# Substitutions in a minibinder against a DUF3016 protein

The target is a DUF3016 domain-containing protein from Noviherbaspirillum.

Target sequence: MRYPFIRQFLHSAICGAMLLSSPILFAGETKVSFMEPENFTDARLNRPSGGADRLVLSTMQRHLQQLGERCLPAGETLAIRILDIDLAGQVEWWRGPSGQTRVMREVTWPRIKLSYALQDGTQSGKETQQEISDINYLQESPYVRAESTPLPYERAMLTRWFKQKFCRK

Starting binder sequence: MKTTDELILEHASAVLDQLLAEGEDDVRLEINPNLGSALVEIDRADNRAVLVYPDGDTITLVLDDDGVYRPAE

Structure prediction before any mutation:
């Protein structure tokens, strides 16, 4: 049917409406702040603990913001305060020529302490404090992390937590 | 003159040798974040390790008869 304007009209109208109906107005917002990051347990990729790398903080903030854009309906704002970061693994300063090697062990699973509050319109929800961890973090293959995005273990852990709490299935 | 990839490989081999001497197995490493992070996964059951470079390329390292991890080719 080379001239079925009726069929093309029906599919085009549905497809066009879906493309135009969900720009910024249907996305919620996640706001992330870091509380005293100089006191974080382990938030430096290549140096012993004590403080936080800007790359660690920005990577975590960006990841949570992207999850909010995918999962939160328009009009909702999730405020997350990061209270502590304990990255997967640990820098073992005695290893290698530069002392910049982070070793991932079964006992060095990632932990993040945070508090969050979900705001819907003008009403703020109660702030809830939680520690998130992934004791089984070594069960994933490193090939899944072949891309150069940092914090693969923490991003996976936060994705599971965020989806369970805030994303509709 | 050594390239970044050669420096990463030398660092990974040195750390793998230390871990082998300590009897460590099934650990993962994130090495040299200042040159771009590289990941190493050790499989001591097969005497192998996989090095993943920051660009996603991989090399398999095999434990040789001298007790040193070297590229398979």

All structures here are predicted, and every binding outcome is computed from them rather than measured.

## V15H and D55A

Binder V15, in the first helix, rests against target R95 and T101, while binder D55, in a loop, only grazes target A146. If V15H and D55A are introduced, the predicted verdict for binding is severe impairment relative to the starting design, which remains the reference.

No reliable bound arrangement emerges. Histidine may be too bulky and polar for the valine's place, although its effect cannot be separated from that of D55A.

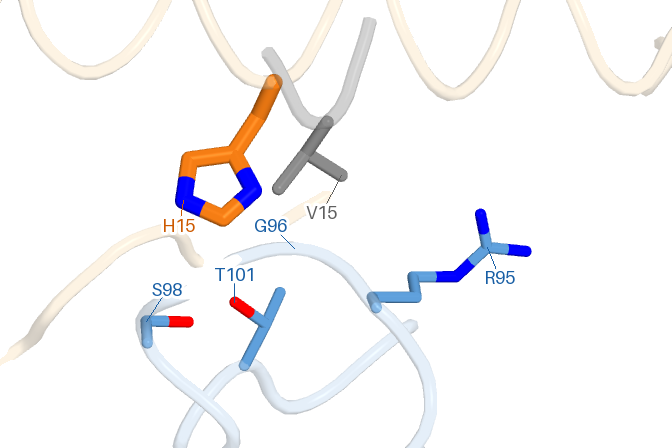
V15H beside target R95, G96, S98 and T101, with the old side chain in gray, the new one in orange and target residues in blue. Dashes in these pictures mark polar contacts in a single prediction; some don't hold up in repeat predictions, and the text doesn't count them.

## E30P

Binder E30, in the first strand, pairs backbone to backbone with target R102. Variant E30P, scored against the target, shows a large loss in predicted affinity and is dropped.

The binder can no longer be placed with confidence. Proline lacks an amide hydrogen and restricts backbone geometry, so it probably disrupts the pairing of the two strands.

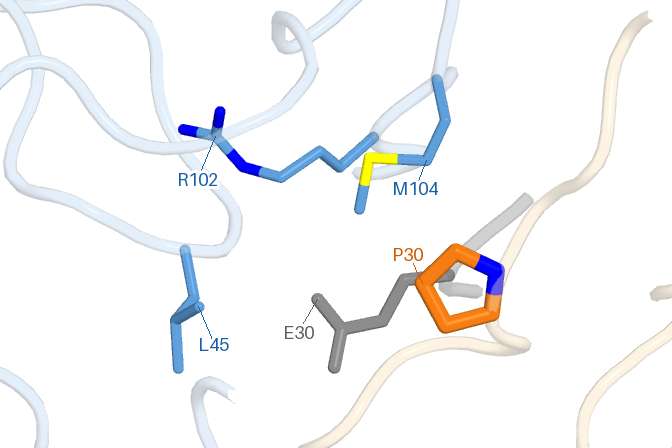
E30P with target L45, R102 and M104.

## R28L

Binder R28, also in the first strand, pairs with the backbone of target M104, lies against M104 and L138, and hydrogen bonds to the target backbone at L138 and E140. The R28L variant's engagement with the target is predicted to fade sharply, so arginine stays.

The modelled complex is too uncertain to interpret. Leucine could offer nonpolar packing, but it presumably lacks the reach and hydrogen-bond donors that this target loop calls for.

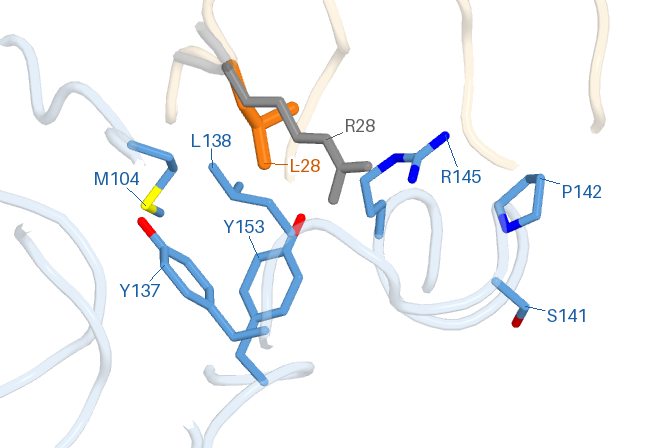
R28L with target M104, Y137, L138, S141, P142, R145 and Y153.

## R28F

Phenylalanine now replaces the same binder arginine, which links target M104 to the loop carrying L138 and E140. With R28F introduced, the computed verdict for binding is impairment, and the reference is unchanged.

Again there is no trustworthy pose. A flat ring might preserve more packing than leucine does, but it cannot supply arginine's side-chain hydrogen bonds either.

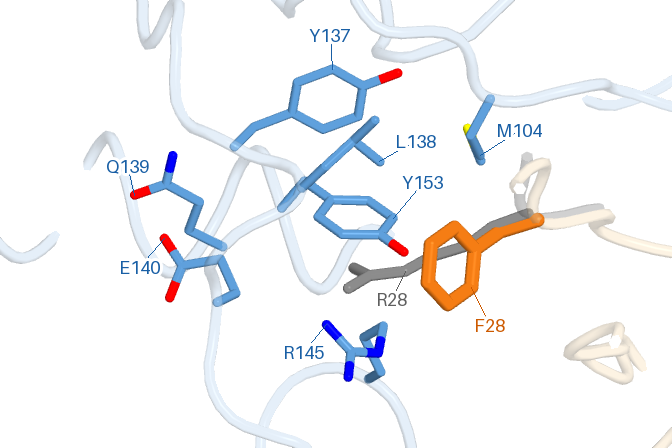
R28F with target M104, Y137, L138, Q139, E140, R145 and Y153.

## L19D and E24W

Binder L19, in the first helix, leans on target R95, and binder E24, in a loop, forms a salt bridge with target R105. Scored against the target, the variant with L19D and E24W shows a large loss in computed affinity and is set aside.

Its position on the target is unresolved. Aspartate offers little nonpolar surface to an arginine's stem, and tryptophan cannot form a salt bridge, so either substitution or both could be responsible.

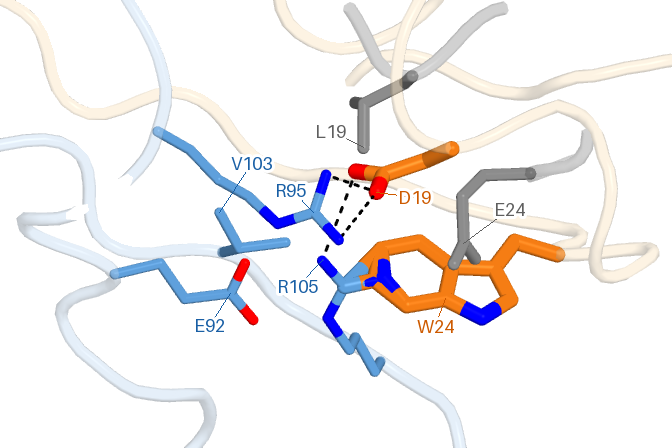
L19D and E24W with target E92, R95, V103 and R105.

## P33I and V50I

Binder P33, in the first strand, contacts target N46 and Q100, and binder V50, in the third, contacts target Y143. With P33I and V50I, modelled engagement with the target likely intensifies. This variant becomes the reference.

Binder I33 has no stable target contact, while I50 still meets target Y143. Binder V27 now touches target R105, and binder N32 lies against target L45 and hydrogen bonds to its backbone. Removing proline may let the strand settle better, or the larger I50 may fit more snugly; neither substitution can be credited alone.

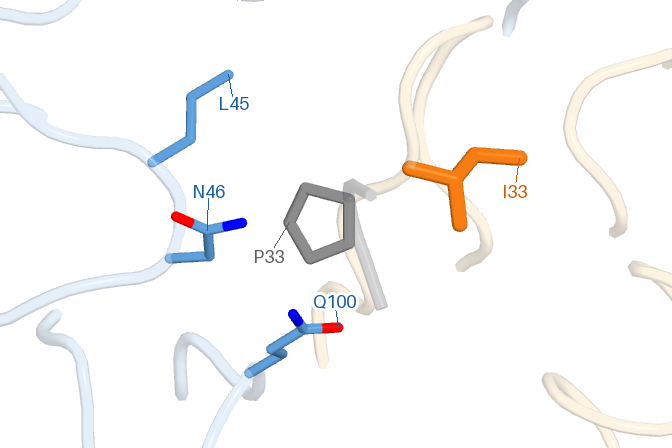
P33I with target L45, N46 and Q100.

## N32L

Binder N32, in the first strand, holds target L45 through packing and a hydrogen bond to its backbone. If N32L is introduced, the predicted verdict for binding is essentially no change, and N32 is retained.

Leucine touches target L45 and N46, and its backbone hydrogen bonds to target N46 and the Q100 backbone. Binder P54 gains contact with target S148, while binder E30 loses packing against target R102. These exchanges may roughly cancel.

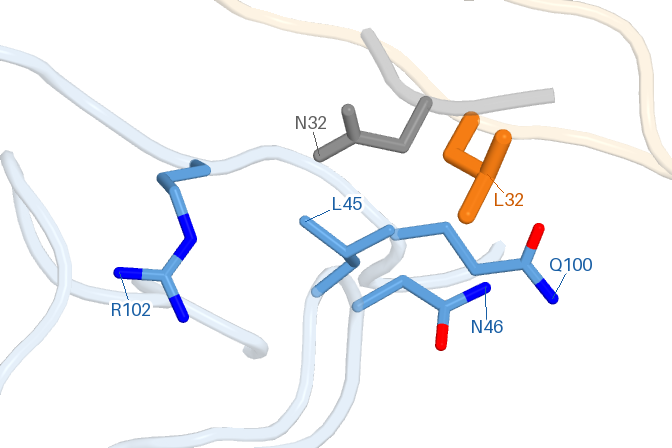
N32L with target L45, N46, Q100 and R102.

## H11Q

Binder H11, in the first helix, lies against target G96, P97 and Q100 and hydrogen bonds to T101. Variant H11Q, scored against the target, shows a large gain in predicted affinity. It joins P33I and V50I in the reference.

Glutamine hydrogen bonds to the target backbone at R95 and S98, bonds to the S98 and T101 side chains, and nestles against G96 and S98. Its flexible amide both donates and accepts hydrogen bonds, which probably suits this loop's backbone groups and nearby hydroxyls. Binder E10, I31 and N32 gain contacts with target P97, T101 and N46, respectively, while binder V15 loses contact with target T101.

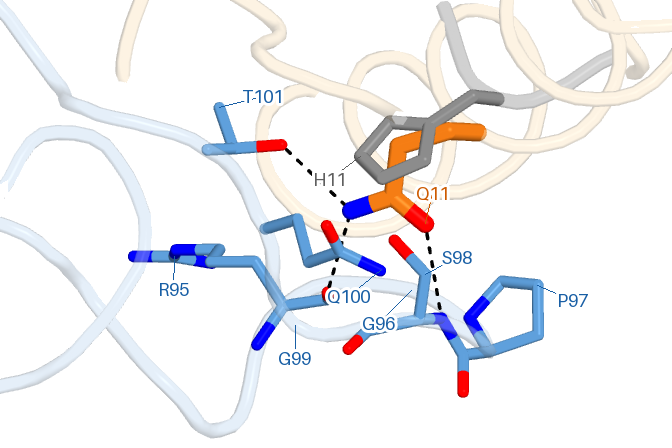
H11Q with the target stretch from R95 to T101.

## Q11N and L39N

Binder Q11 bonds to target R95, S98 and T101, and binder L39, in the second strand, rests on target R145. With Q11N and L39N, engagement with the target is expected to fade sharply. Neither is kept.

Binder N11 touches target P97 and bonds only to S98, and binder N39 merely brushes the target. Binder R28, N32 and I33 also lose contacts. Asparagine may be too short to rebuild glutamine's network, though lost packing at binder position 39 could contribute.

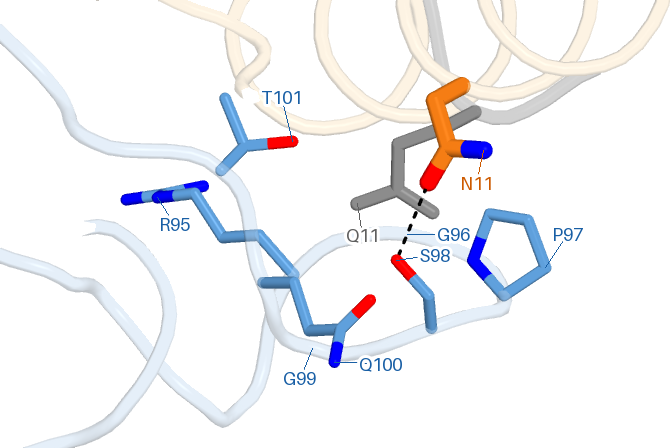
Q11N with target residues R95 through T101.

## R28H

In the reference, binder R28 pairs with target M104, contacts M104, L138 and P142, and hydrogen bonds to Y153 and the E140 backbone. If R28H is introduced, the computed verdict for binding is impairment, so R28 remains.

Histidine keeps the contacts with target M104, L138 and Y153 but loses E140 and P142, and binder Q18 slips off target R95. Together with the leucine and phenylalanine variants, this suggests that the position needs a long hydrogen-bond donor able to reach the loop backbone.

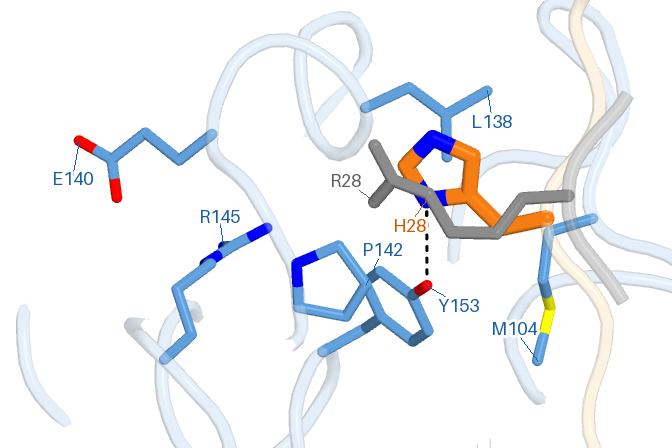
R28H with target M104, L138, E140, P142, R145 and Y153.

## D26N

Binder D26 sits in a loop and makes only glancing contact with target M104. Scored against the target, variant D26N shows no appreciable change in predicted affinity and is not carried forward.

Asparagine skims target E106, and binder I31 loses contact with target T101. The charge at this peripheral position appears to matter little.

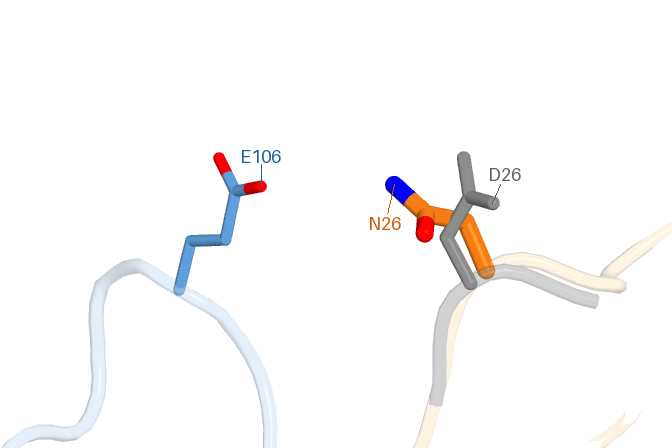
D26N with target E106.

## Q11H and I50V

Both substitutions restore starting residues, replacing binder Q11, which bonds to target R95, S98 and T101, and binder I50, which meets target Y143. This variant's modelled engagement with the target likely fades greatly, and the reference stands.

Valine still contacts target Y143. Histidine touches target G96 and P97 but bonds only to T101, and binder E10 and Q18 lose contacts with that loop. Given the result for H11Q alone, losing glutamine is the likelier cause, although I50V may add to it.

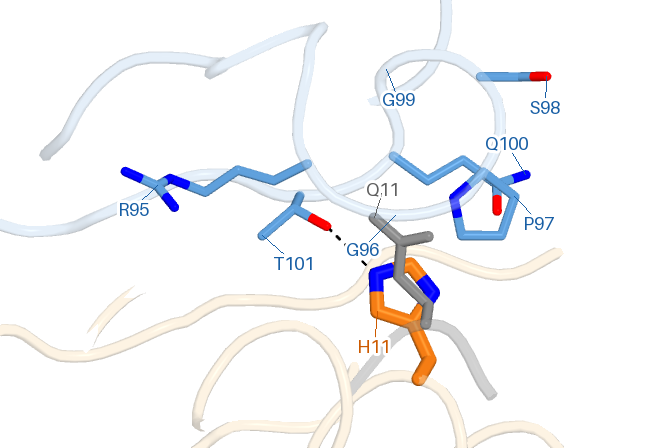
Q11H with the target segment from R95 to T101.

## I31A and I50R

Binder I31, in the first strand, sits against target T101, and binder I50 against target Y143. If I31A and I50R are introduced, the predicted verdict for binding is severe impairment. Both isoleucines stay.

The prediction yields no dependable complex. Alanine may leave a gap at the paired strands, and arginine may be hard to accommodate beside the tyrosine, but the two effects are not separated.

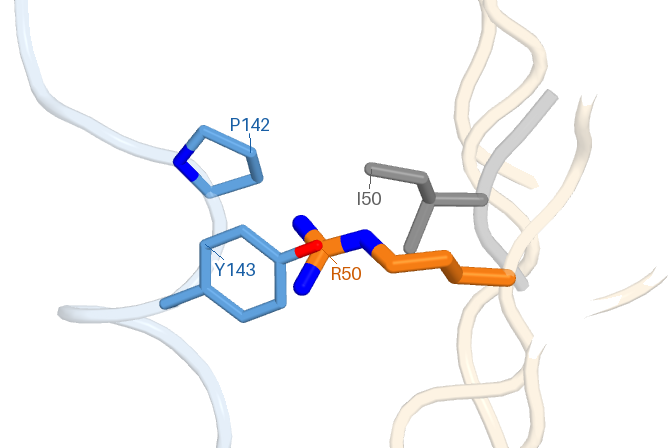
I50R, with the variant laid onto the earlier design's pose, beside target P142 and Y143.

## E22L

Binder E22, in the first helix, forms a salt bridge with target R95. Variant E22L, scored against the target, has about the same computed affinity, and the reference keeps E22.

Leucine hardly reaches target R95. Binder Q18 and R28 lose hydrogen bonds to target G96 and Y153, respectively, and binder V52 loses contact with target Y143. The contacts do not explain why this costs so little, though exposed salt bridges often contribute weakly.

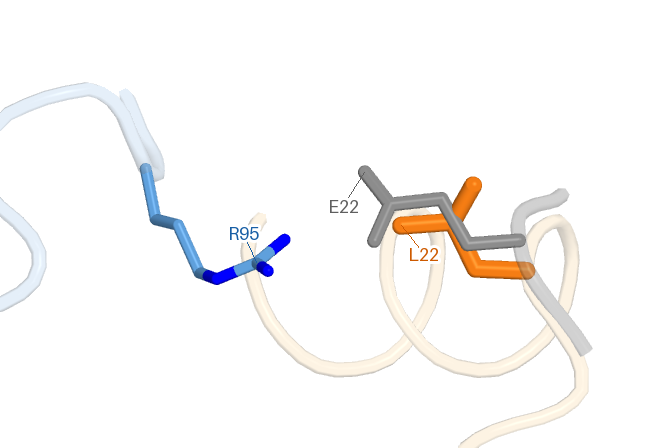
E22L with target R95.

## Q11S

Serine replaces binder Q11, the hydrogen-bonding partner of target R95, S98 and T101. The Q11S variant's engagement with the target is predicted to fade, so glutamine is retained.

Serine only touches target P97. Binder E10, I31 and I33 lose packing, while binder V15 and L35 gain contacts with target T101 and L55. As with asparagine, a polar group seems insufficient without glutamine's reach.

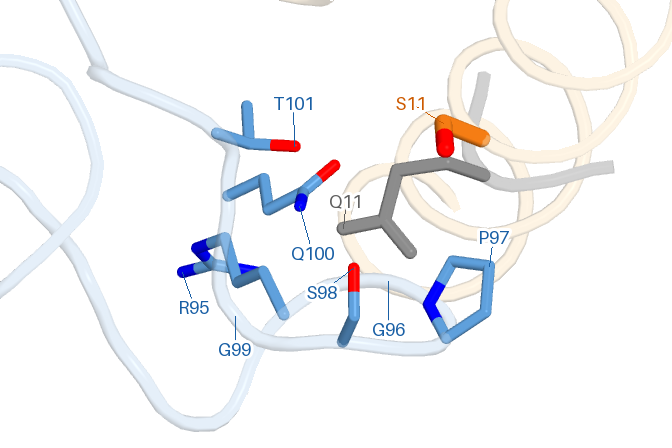
Q11S with target residues R95 through T101.

## P54A

Binder P54, in a loop, lies just within reach of target E147 and S148. If P54A is introduced, the predicted verdict for binding is improvement, and this variant becomes the reference.

Alanine settles against target S148, while binder E41 and T58 lose packing against target P142 and Y143, respectively. A smaller, less constrained residue may let the two loops approach more comfortably.

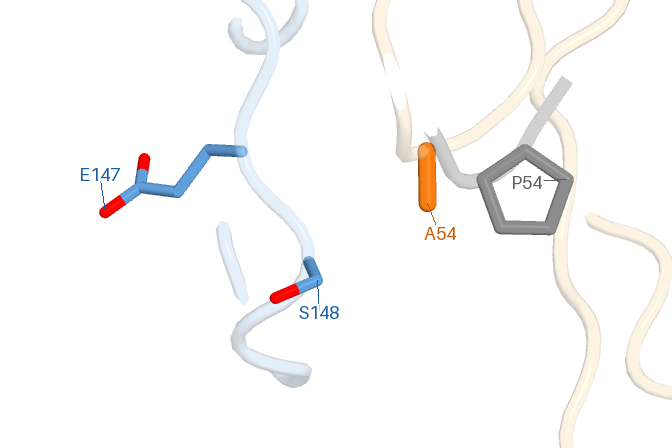
P54A with target E147 and S148.

## E10K

Binder E10, in the first helix, lies against target P97. Scored against the target, variant E10K shows a loss in predicted affinity and is dropped.

Lysine makes no lasting target contact, although binder T58 regains target Y143. The lost packing may account for the result, and a positive charge could also be unfavorable near the loop bearing target R95.

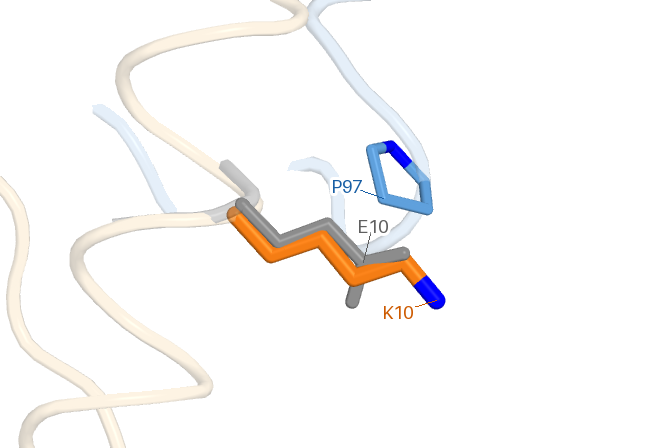
E10K with target P97.

## The resulting design

The best design carries H11Q, P33I, V50I and P54A. Its predicted binding is far better than that of the start, and its interface is modelled with confidence.

Final binder sequence: MKTTDELILEQASAVLDQLLAEGEDDVRLEININLGSALVEIDRADNRAILVYADGDTITLVLDDDGVYRPAE

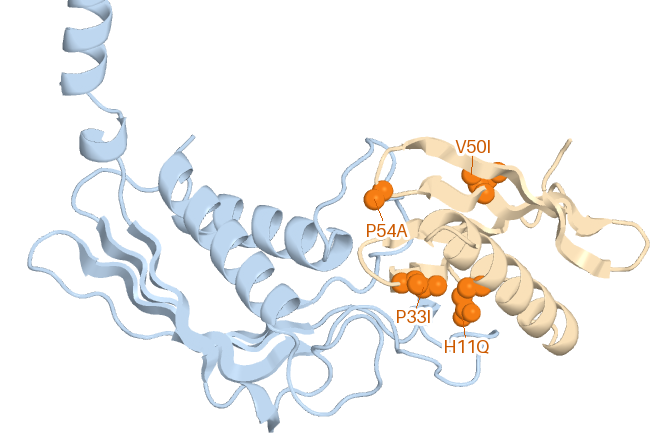
The whole final complex, with the target in pale blue, the binder in pale orange and side chains that differ from the start as orange spheres.

## What this target wants from a binder

The predictions favor a binder strand whose backbone pairs with target M104, R102 and Q100 through binder positions 28, 30 and 32. Proline at position 30 is strongly disfavored, whereas position 32 accepts asparagine or leucine. At position 28, arginine is preferred over leucine, phenylalanine and histidine, probably because it also reaches the target backbone around E140.

On the binder helix, they favor glutamine at position 11, where it bonds to target R95, S98 and T101. Histidine and shorter polar side chains make fewer of these bonds. Beside it, binder position 10 does better with glutamate than with lysine.

Elsewhere on the binder, the predictions favor alanine over proline at 54, and isoleucines at 33 and 50 as a pair. Keeping nonpolar V15, L19, I31 and L39 and acidic E24, and avoiding arginine at 50, is prudent, although the evidence comes only from double substitutions. The charges of binder E22 and D26 each appear dispensable for predicted binding.